# Shaping a nanobody against orotidine 5'-phosphate decarboxylase

The target is bacterial orotidine 5'-phosphate decarboxylase, an enzyme of pyrimidine synthesis. The site spans several loops and the adjoining helices and strands.

Target: MTNPVIVALDVPSAEEARALVARLRPVVSFFKVGLELYAAAGMPFVRELVAQGSDVFLDLKFYDIPETVKRAVRQAAASGARFLTVHGSGPVMRAAVEGRESAPLRLLGVTVLTSFDEEDLRDLGYPCRPEDLVELRVRKAREAGLDGIVCSPLEVARVRRLAGPALTLVTPGVRSAGAASADQKRIATPAEALRAGADYIVVGRQITRAADPAAQAVRLLEEVARARRVMPDPAL

Starting nanobody: QVQLVESGGGLVQAEGSLRLSCLVSGDYSPKAWMGWYRQAPGKQREFVARIIYKGDIVYADSVRGRFTISKDNSKKTLYLQMGSLQPEDTAVYYCRLDDRREYWGQGTQVTVSS

The two are predicted to dock like this:
Amino acid sequence: MTNPVIVALDVPSAEEARALVARLRPVVSFFKVGLELYAAAGMPFVRELVAQGSDVFLDLKFYDIPETVKRAVRQAAASGARFLTVHGSGPVMRAAVEGRESAPLRLLGVTVLTSFDEEDLRDLGYPCRPEDLVELRVRKAREAGLDGIVCSPLEVARVRRLAGPALTLVTPGVRSAGAASADQKRIATPAEALRAGADYIVVGRQITRAADPAAQAVRLLEEVARARRVMPDPAL
Amino acid sequence: QVQLVESGGGLVQAEGSLRLSCLVSGDYSPKAWMGWYRQAPGKQREFVARIIYKGDIVYADSVRGRFTISKDNSKKTLYLQMGSLQPEDTAVYYCRLDDRREYWGQGTQVTVSS
Repeated sequence: MTNPVIVALDVPSAEEARALVARLRPVVSFFKVGLELYAAAGMPFVRELVAQGSDVFLDLKFYDIPETVKRAVRQAAASGARFLTVHGSGPVMRAAVEGRESAPLRLLGVTVLTSFDEEDLRDLGYPCRPEDLVELRVRKAREAGLDGIVCSPLEVARVRRLAGPALTLVTPGVRSAGAASADQKRIATPAEALRAGADYIVVGRQITRAADPAAQAVRLLEEVARARRVMPDPAL
Repeated sequence: QVQLVESGGGLVQAEGSLRLSCLVSGDYSPKAWMGWYRQAPGKQREFVARIIYKGDIVYADSVRGRFTISKDNSKKTLYLQMGSLQPEDTAVYYCRLDDRREYWGQGTQVTVSS
């Protein structure tokens, strides 16, 4: 049974990330490397995690002209990362698939950045609602042959319906009930996200800023196991 | 579809050796990653070794120098040669194949007695 928990290494240095990984690996072995850590530590750190047997979600949201994305994805495929995010249009997504070829790297389309609302879309010049853009991008990701979607927890049920059962859904913005957090507007509990159709959940500060990250990760896994036991079984 | 069947587990004394096999059936990409994982009682499944695209081999630190992963493409079989076995190597060993989908075998028990 696949462990759905990905821990976000949203820290400013490889040293801090190594310390977290060392504490967490007995419990969790799937980590997200985003823009901050990648800018600080680069592909060498991604390869280091892979060399230690971790799975890596490389959350860089590649977006450029198609040929550039194709070449960049080829490099990501060689790194050993398991997931990579791609942003943008159908042509960009198709180029990402070309660059990945038959490598096992899974390409995840970004629908709308999880912090964006209608005002943000208008600021970018988009004449549509967030829901409309999400729908369009899910369709374009399917048509291009991407492997999955990254979406907010508030969108998961709709995205699952649009994407069907075959696409992997990865949902950031997930935190246990009662966990301290001041700033996130679009959050859900692990149970809510999994029930809505997420295959993977991304958890950040609840784990990485805990006094004992490993103990908090254990509690999270127990919460996930409980949520999975009470979920309706769609098949058997 | 792709199916994986492990064999070769059993009971062995400390410092002993075992060779695990994983027979793969079905069609998969020649670029697929293949590897071994293990799960001790009460612990999470952990990485042991894998062969990734272009044949690069990665080992967990705990087994480097003692275990050897290899594959025979003509027999569609992945191997794990385990030497210098210790009680802490006791686990269920799983074969994994990544071909844009994740495939797992059912596992084979390895028990190392002191």

Nothing here is measured: structures and outcomes alike are computed predictions. Numbering is sequential along each chain. Each variant makes one swap in the template, the best design so far.

## R100S

Problem: The binder's Arg100, in CDR3, lies against target Arg100 and Pro104, and its backbone hydrogen-bonds to Arg106. Good or bad for binding: R100S?

Solution: Bad; predicted binding falls sharply. The variant finds no reliable placement, so perhaps serine is too short to anchor the loop.

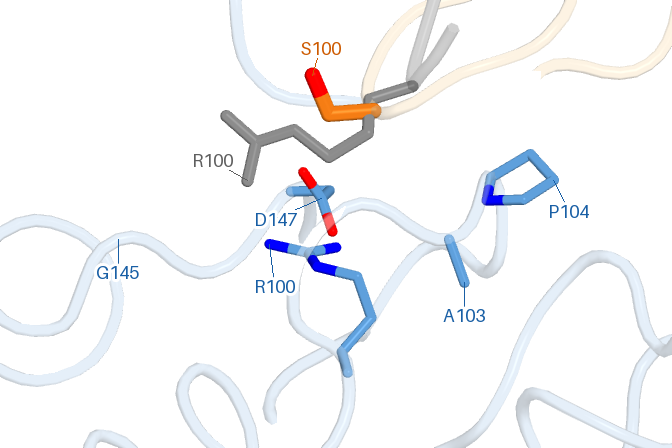
R100S by target Arg100, Pro104 and Asp147, with the old side chain gray, the new orange and the target's residues blue. The close-ups each come from a single predicted structure, whose polar contacts are dashed; some don't hold up in repeat predictions, and the text doesn't count them.

## V58Y

Problem: Val58 in CDR2 touches target Ala51. Does V58Y render the binder less effective?

Solution: No, it is predicted to be far more effective, and becomes the template. Tyr58 still touches Ala51, while binder Arg50 gains contact with target Gly53 and binder Asp98 pairs with target Arg82. The ring may seat the whole binder better.

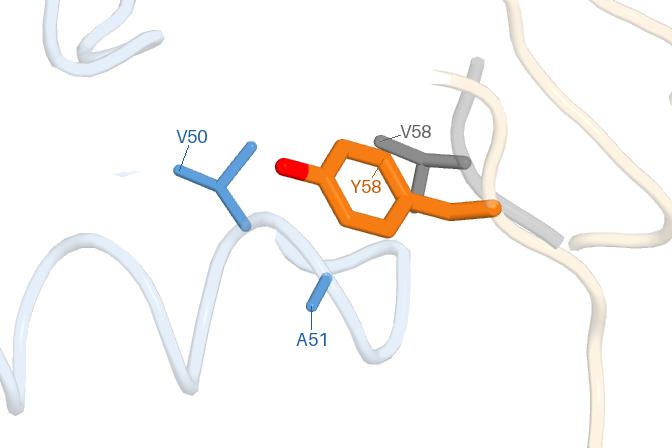
V58Y by target Val50 and Ala51.

## W33N

Problem: Trp33 in CDR1 covers target Gly80, Ala81, Arg82 and Pro104. W33N: keep or toss?

Solution: Keep; modelled binding improves. Asn33 retains only Pro104, but binder Gln44, Ile52 and Tyr53 now reach target Pro26, Val50 and Ala77, respectively. Shedding bulk may let them settle closer, outweighing a lost hydrogen bond to target Ser102 and salt bridge to Glu101.

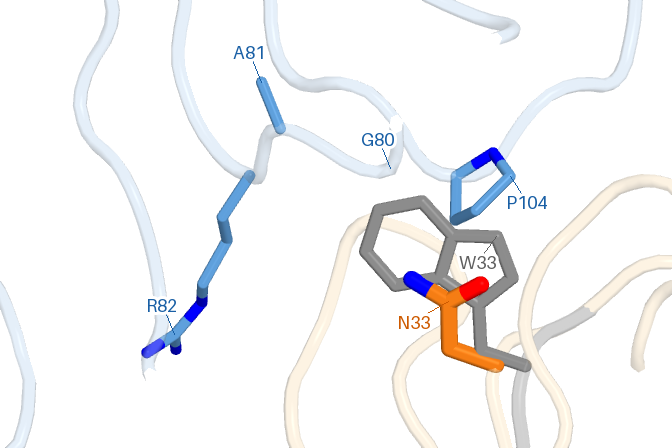
W33N by target Gly80, Ala81, Arg82 and Pro104.

## K31D

Problem: Lys31 in CDR1 now only grazes target Ser102 and Pro104. Does K31D reduce binding?

Solution: No, it increases predicted binding and joins the template. Asp31 hydrogen-bonds to Ser102, and binder Arg100 gains hydrogen bonds to the target backbone at Glu101 and Ala103. A short hydrogen-bond acceptor seems to suit this loop.

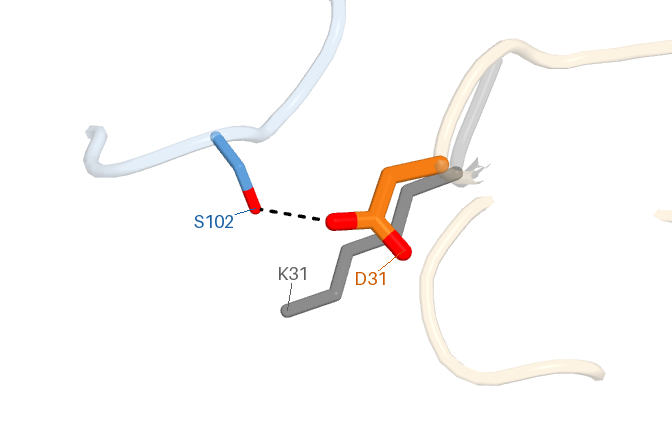
K31D by target Ser102.

## R101K

Problem: Arg101 in CDR3 brushes target Arg106. Would R101K count as affinity-maturing?

Solution: No, computed affinity stays about flat, and the template stands. Lysine keeps the charge and the same faint contact, which probably contributes little.

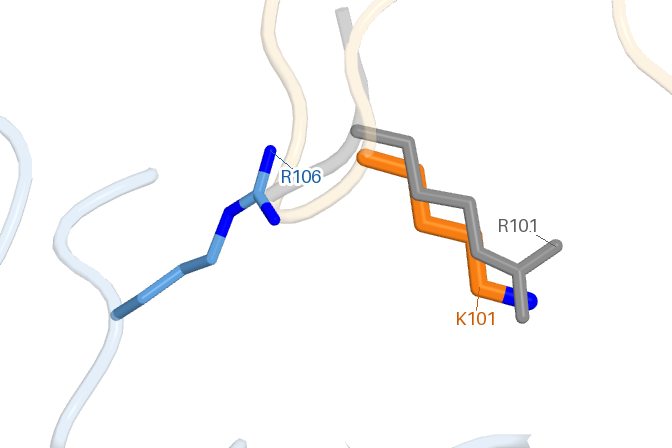
R101K by target Arg106.

## Y59H

Problem: Tyr59 in CDR2 scarcely reaches target Ala51. Does Y59H improve or worsen binding?

Solution: Neither; the prediction looks neutral, and tyrosine stays. His59 makes no lasting contact, suggesting a peripheral position.

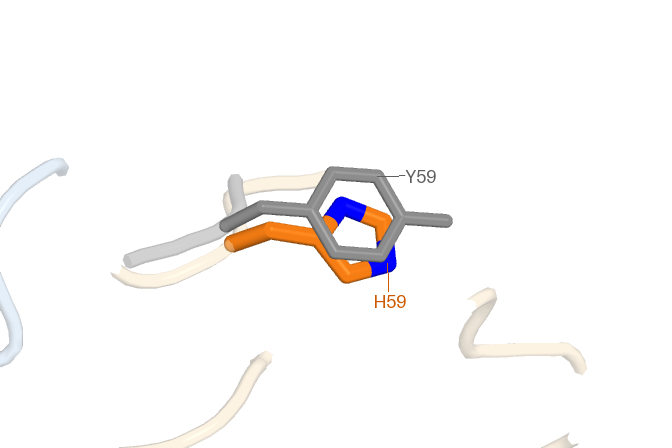
Y59H, with no target residue near enough to draw.

## D98F

Problem: Asp98 in CDR3 forms a salt bridge with target Arg82. Good or bad for binding: D98F?

Solution: Bad, as modelled, so aspartate stays. Phe98 rests against target Arg82, Pro104 and Arg106, but this wider contact apparently cannot replace the charge pair.

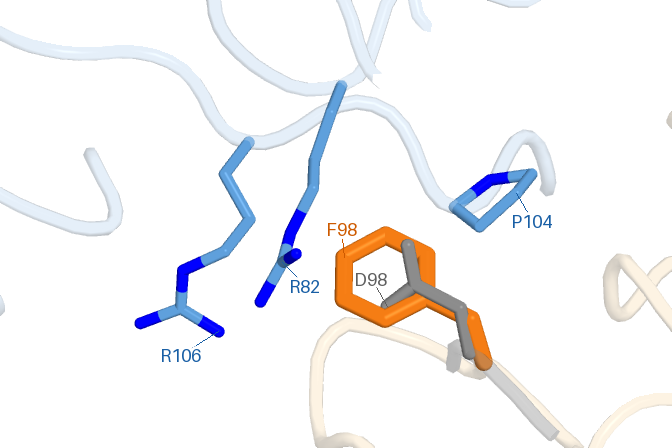
D98F by target Arg82, Pro104 and Arg106.

## R96H

Problem: Arg96 in CDR3 pairs with target Asp55 but sits near the positive Arg82. Does R96H make the binder less effective?

Solution: No; it is predicted to be about equally effective, and the template is unchanged. His96 has no stable contact, and the binder's Asp98 salt bridge and Gln44 and Ile52 contacts disappear, while its Arg100 reaches target Leu105. Relief from repulsion may offset the losses.

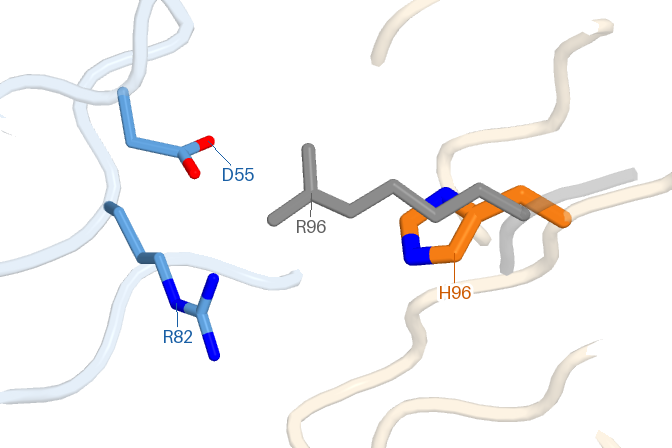
R96H by target Asp55 and Arg82.

## R100E

Problem: Binder Arg100 now lies along target Arg100, Pro104 and Arg106, and hydrogen-bonds to the backbone of Glu101 and Ala103. R100E: keep or toss?

Solution: Toss; expected binding worsens. Glu100 retains only the bond from its own backbone to Arg106. Although its charge complements the target's arginines, it cannot donate hydrogen bonds to backbone carbonyls, which likely matters more.

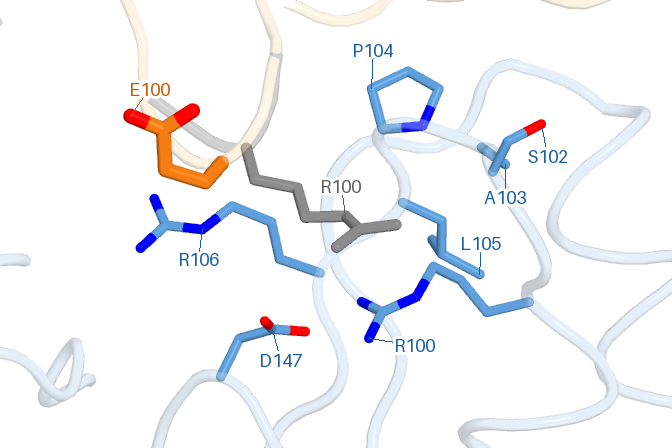
R100E by target Arg100, Ala103, Pro104 and Arg106.

## R100W

Problem: The same CDR3 arginine grips the target's Glu101 to Pro104 loop. Does R100W reduce binding?

Solution: Yes, predicted binding drops steeply, and arginine stays. Trp100 keeps the backbone bond to target Arg106 and touches Asp147, but lets go of the loop. Bulk seems a poor substitute for arginine's flexible reach and multiple donors.

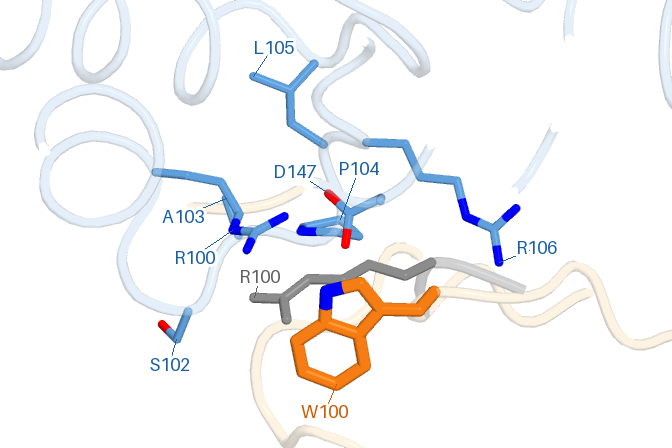
R100W by target Arg100, Pro104, Arg106 and Asp147.

## E102H

Problem: Glu102 in CDR3 forms a salt bridge with target Arg82, near the negative Asp55. Would E102H mature affinity?

Solution: No, it severely erodes computed affinity and is dropped. His102 hydrogen-bonds to target Thr2 instead, and binder Arg100 slips off target Pro104. The salt bridge may help hold CDR3 in place.

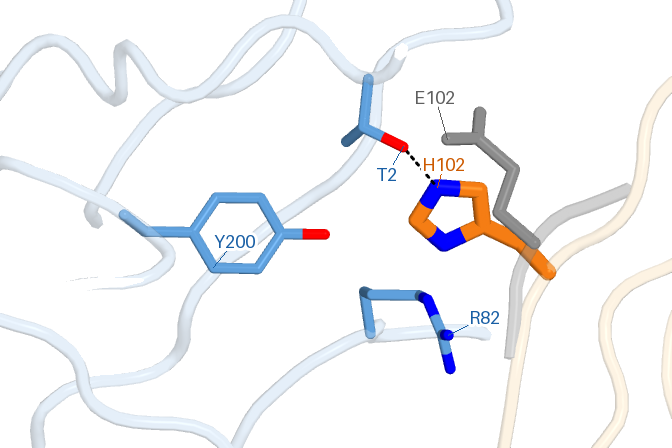
E102H by target Thr2, Arg82 and Tyr200.

## Y53R

Problem: Tyr53 in CDR2 nestles against target Ala77, Ala103 and Pro104. Does Y53R improve or worsen binding?

Solution: It worsens modelled binding, so tyrosine remains. Arg53 gains a salt bridge to target Glu101 but keeps only Ala103 of the old contacts, and binder Arg100 loses its bonds to the loop backbone. This nonpolar patch probably prefers a ring.

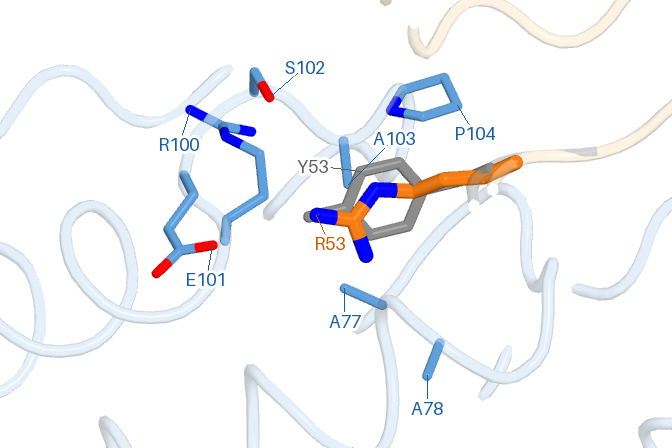
Y53R by target Ala77, Glu101, Ala103 and Pro104.

## Y58A

Problem: Tyr58 in CDR2 leans on target Ala51. Good or bad for binding: Y58A?

Solution: Bad, by prediction, and the template stands. Ala58 still touches Ala51, but binder Ile52 leaves target Val50. Like valine, alanine may lack the broad face needed to seat CDR2.

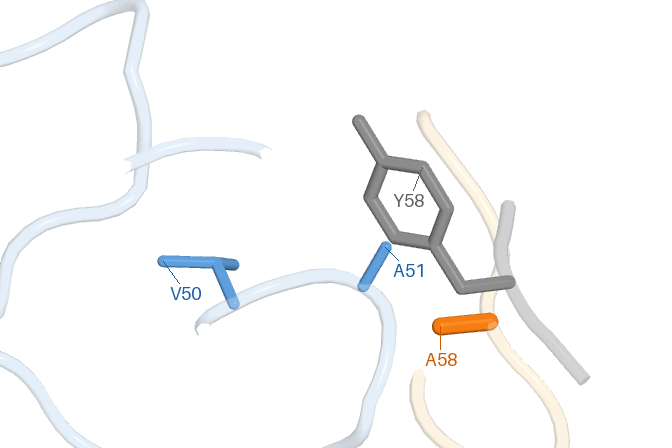
Y58A by target Val50 and Ala51.

## N33I

Problem: Asn33 in CDR1 touches target Pro104. Does N33I render the binder less effective?

Solution: Yes, it is expected to bind less well, so asparagine stays. Ile33 also touches Pro104, and the contacts do not explain the decline.

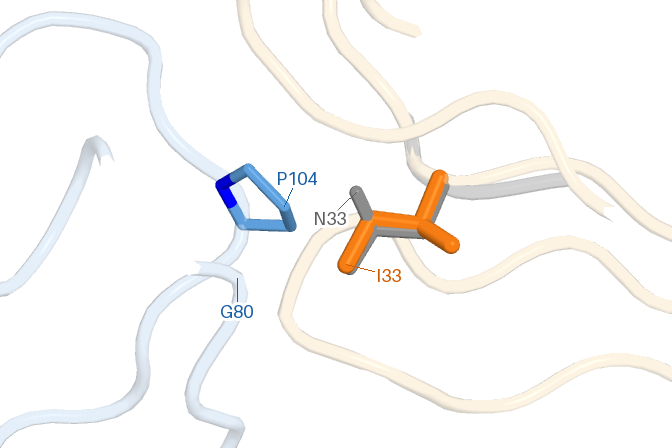
N33I by target Gly80 and Pro104.

## R96N

Problem: Arg96 in CDR3 is attracted by target Asp55 and repelled by Arg82. R96N: keep or toss?

Solution: Either. Predicted binding is about the same, and the template keeps arginine. Asn96 holds no persistent contact, and the Asp98 salt bridge, the Ile52 contact and one Arg100 hydrogen bond are lost from the binder. As with histidine, reduced repulsion may compensate.

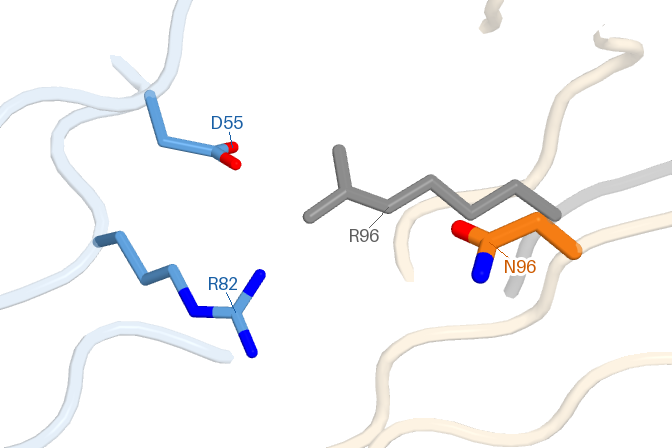
R96N by target Asp55 and Arg82.

## V58Y+W33N+K31D

The best design carries these three swaps and is predicted to bind far better than the start, with a confidently modelled interface.

Final nanobody: QVQLVESGGGLVQAEGSLRLSCLVSGDYSPDANMGWYRQAPGKQREFVARIIYKGDIYYADSVRGRFTISKDNSKKTLYLQMGSLQPEDTAVYYCRLDDRREYWGQGTQVTVSS

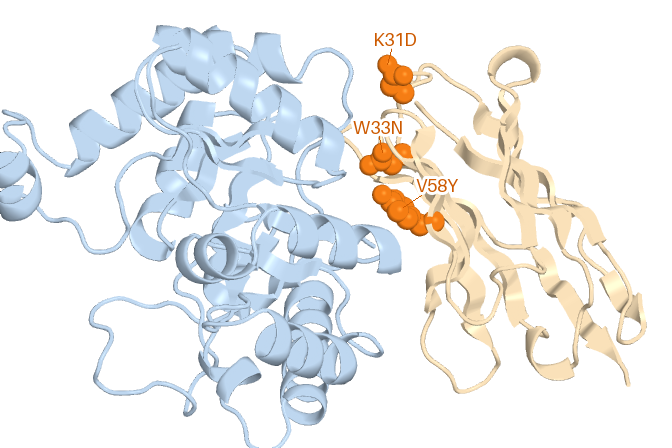
The final complex, with the target pale blue, the binder pale orange and the V58Y+W33N+K31D side chains as orange spheres.

## What the target wants

In CDR3, the predictions favor arginine at 100 to hydrogen-bond the target's loop backbone, and acidic side chains at 98 and 102 facing target Arg82. In CDR2, they favor tyrosines at 53 and 58 over small nonpolar target residues. In CDR1, they favor short polar side chains: aspartate at 31 for target Ser102, and asparagine at 33 beside target Pro104.

Binder Phe47 and Arg50 also line the interface, the latter pairing with target Asp55, but neither is varied. Binder positions 59, 96 and 101 tolerate the swaps tried.

The predictions argue against replacing binder Arg100, trading either CDR3 acid at 98 or 102 for a ring, giving up Tyr53 or Tyr58, or placing a bulky hydrophobic residue at 33. A new contact can cost more than it brings if neighboring residues lose theirs.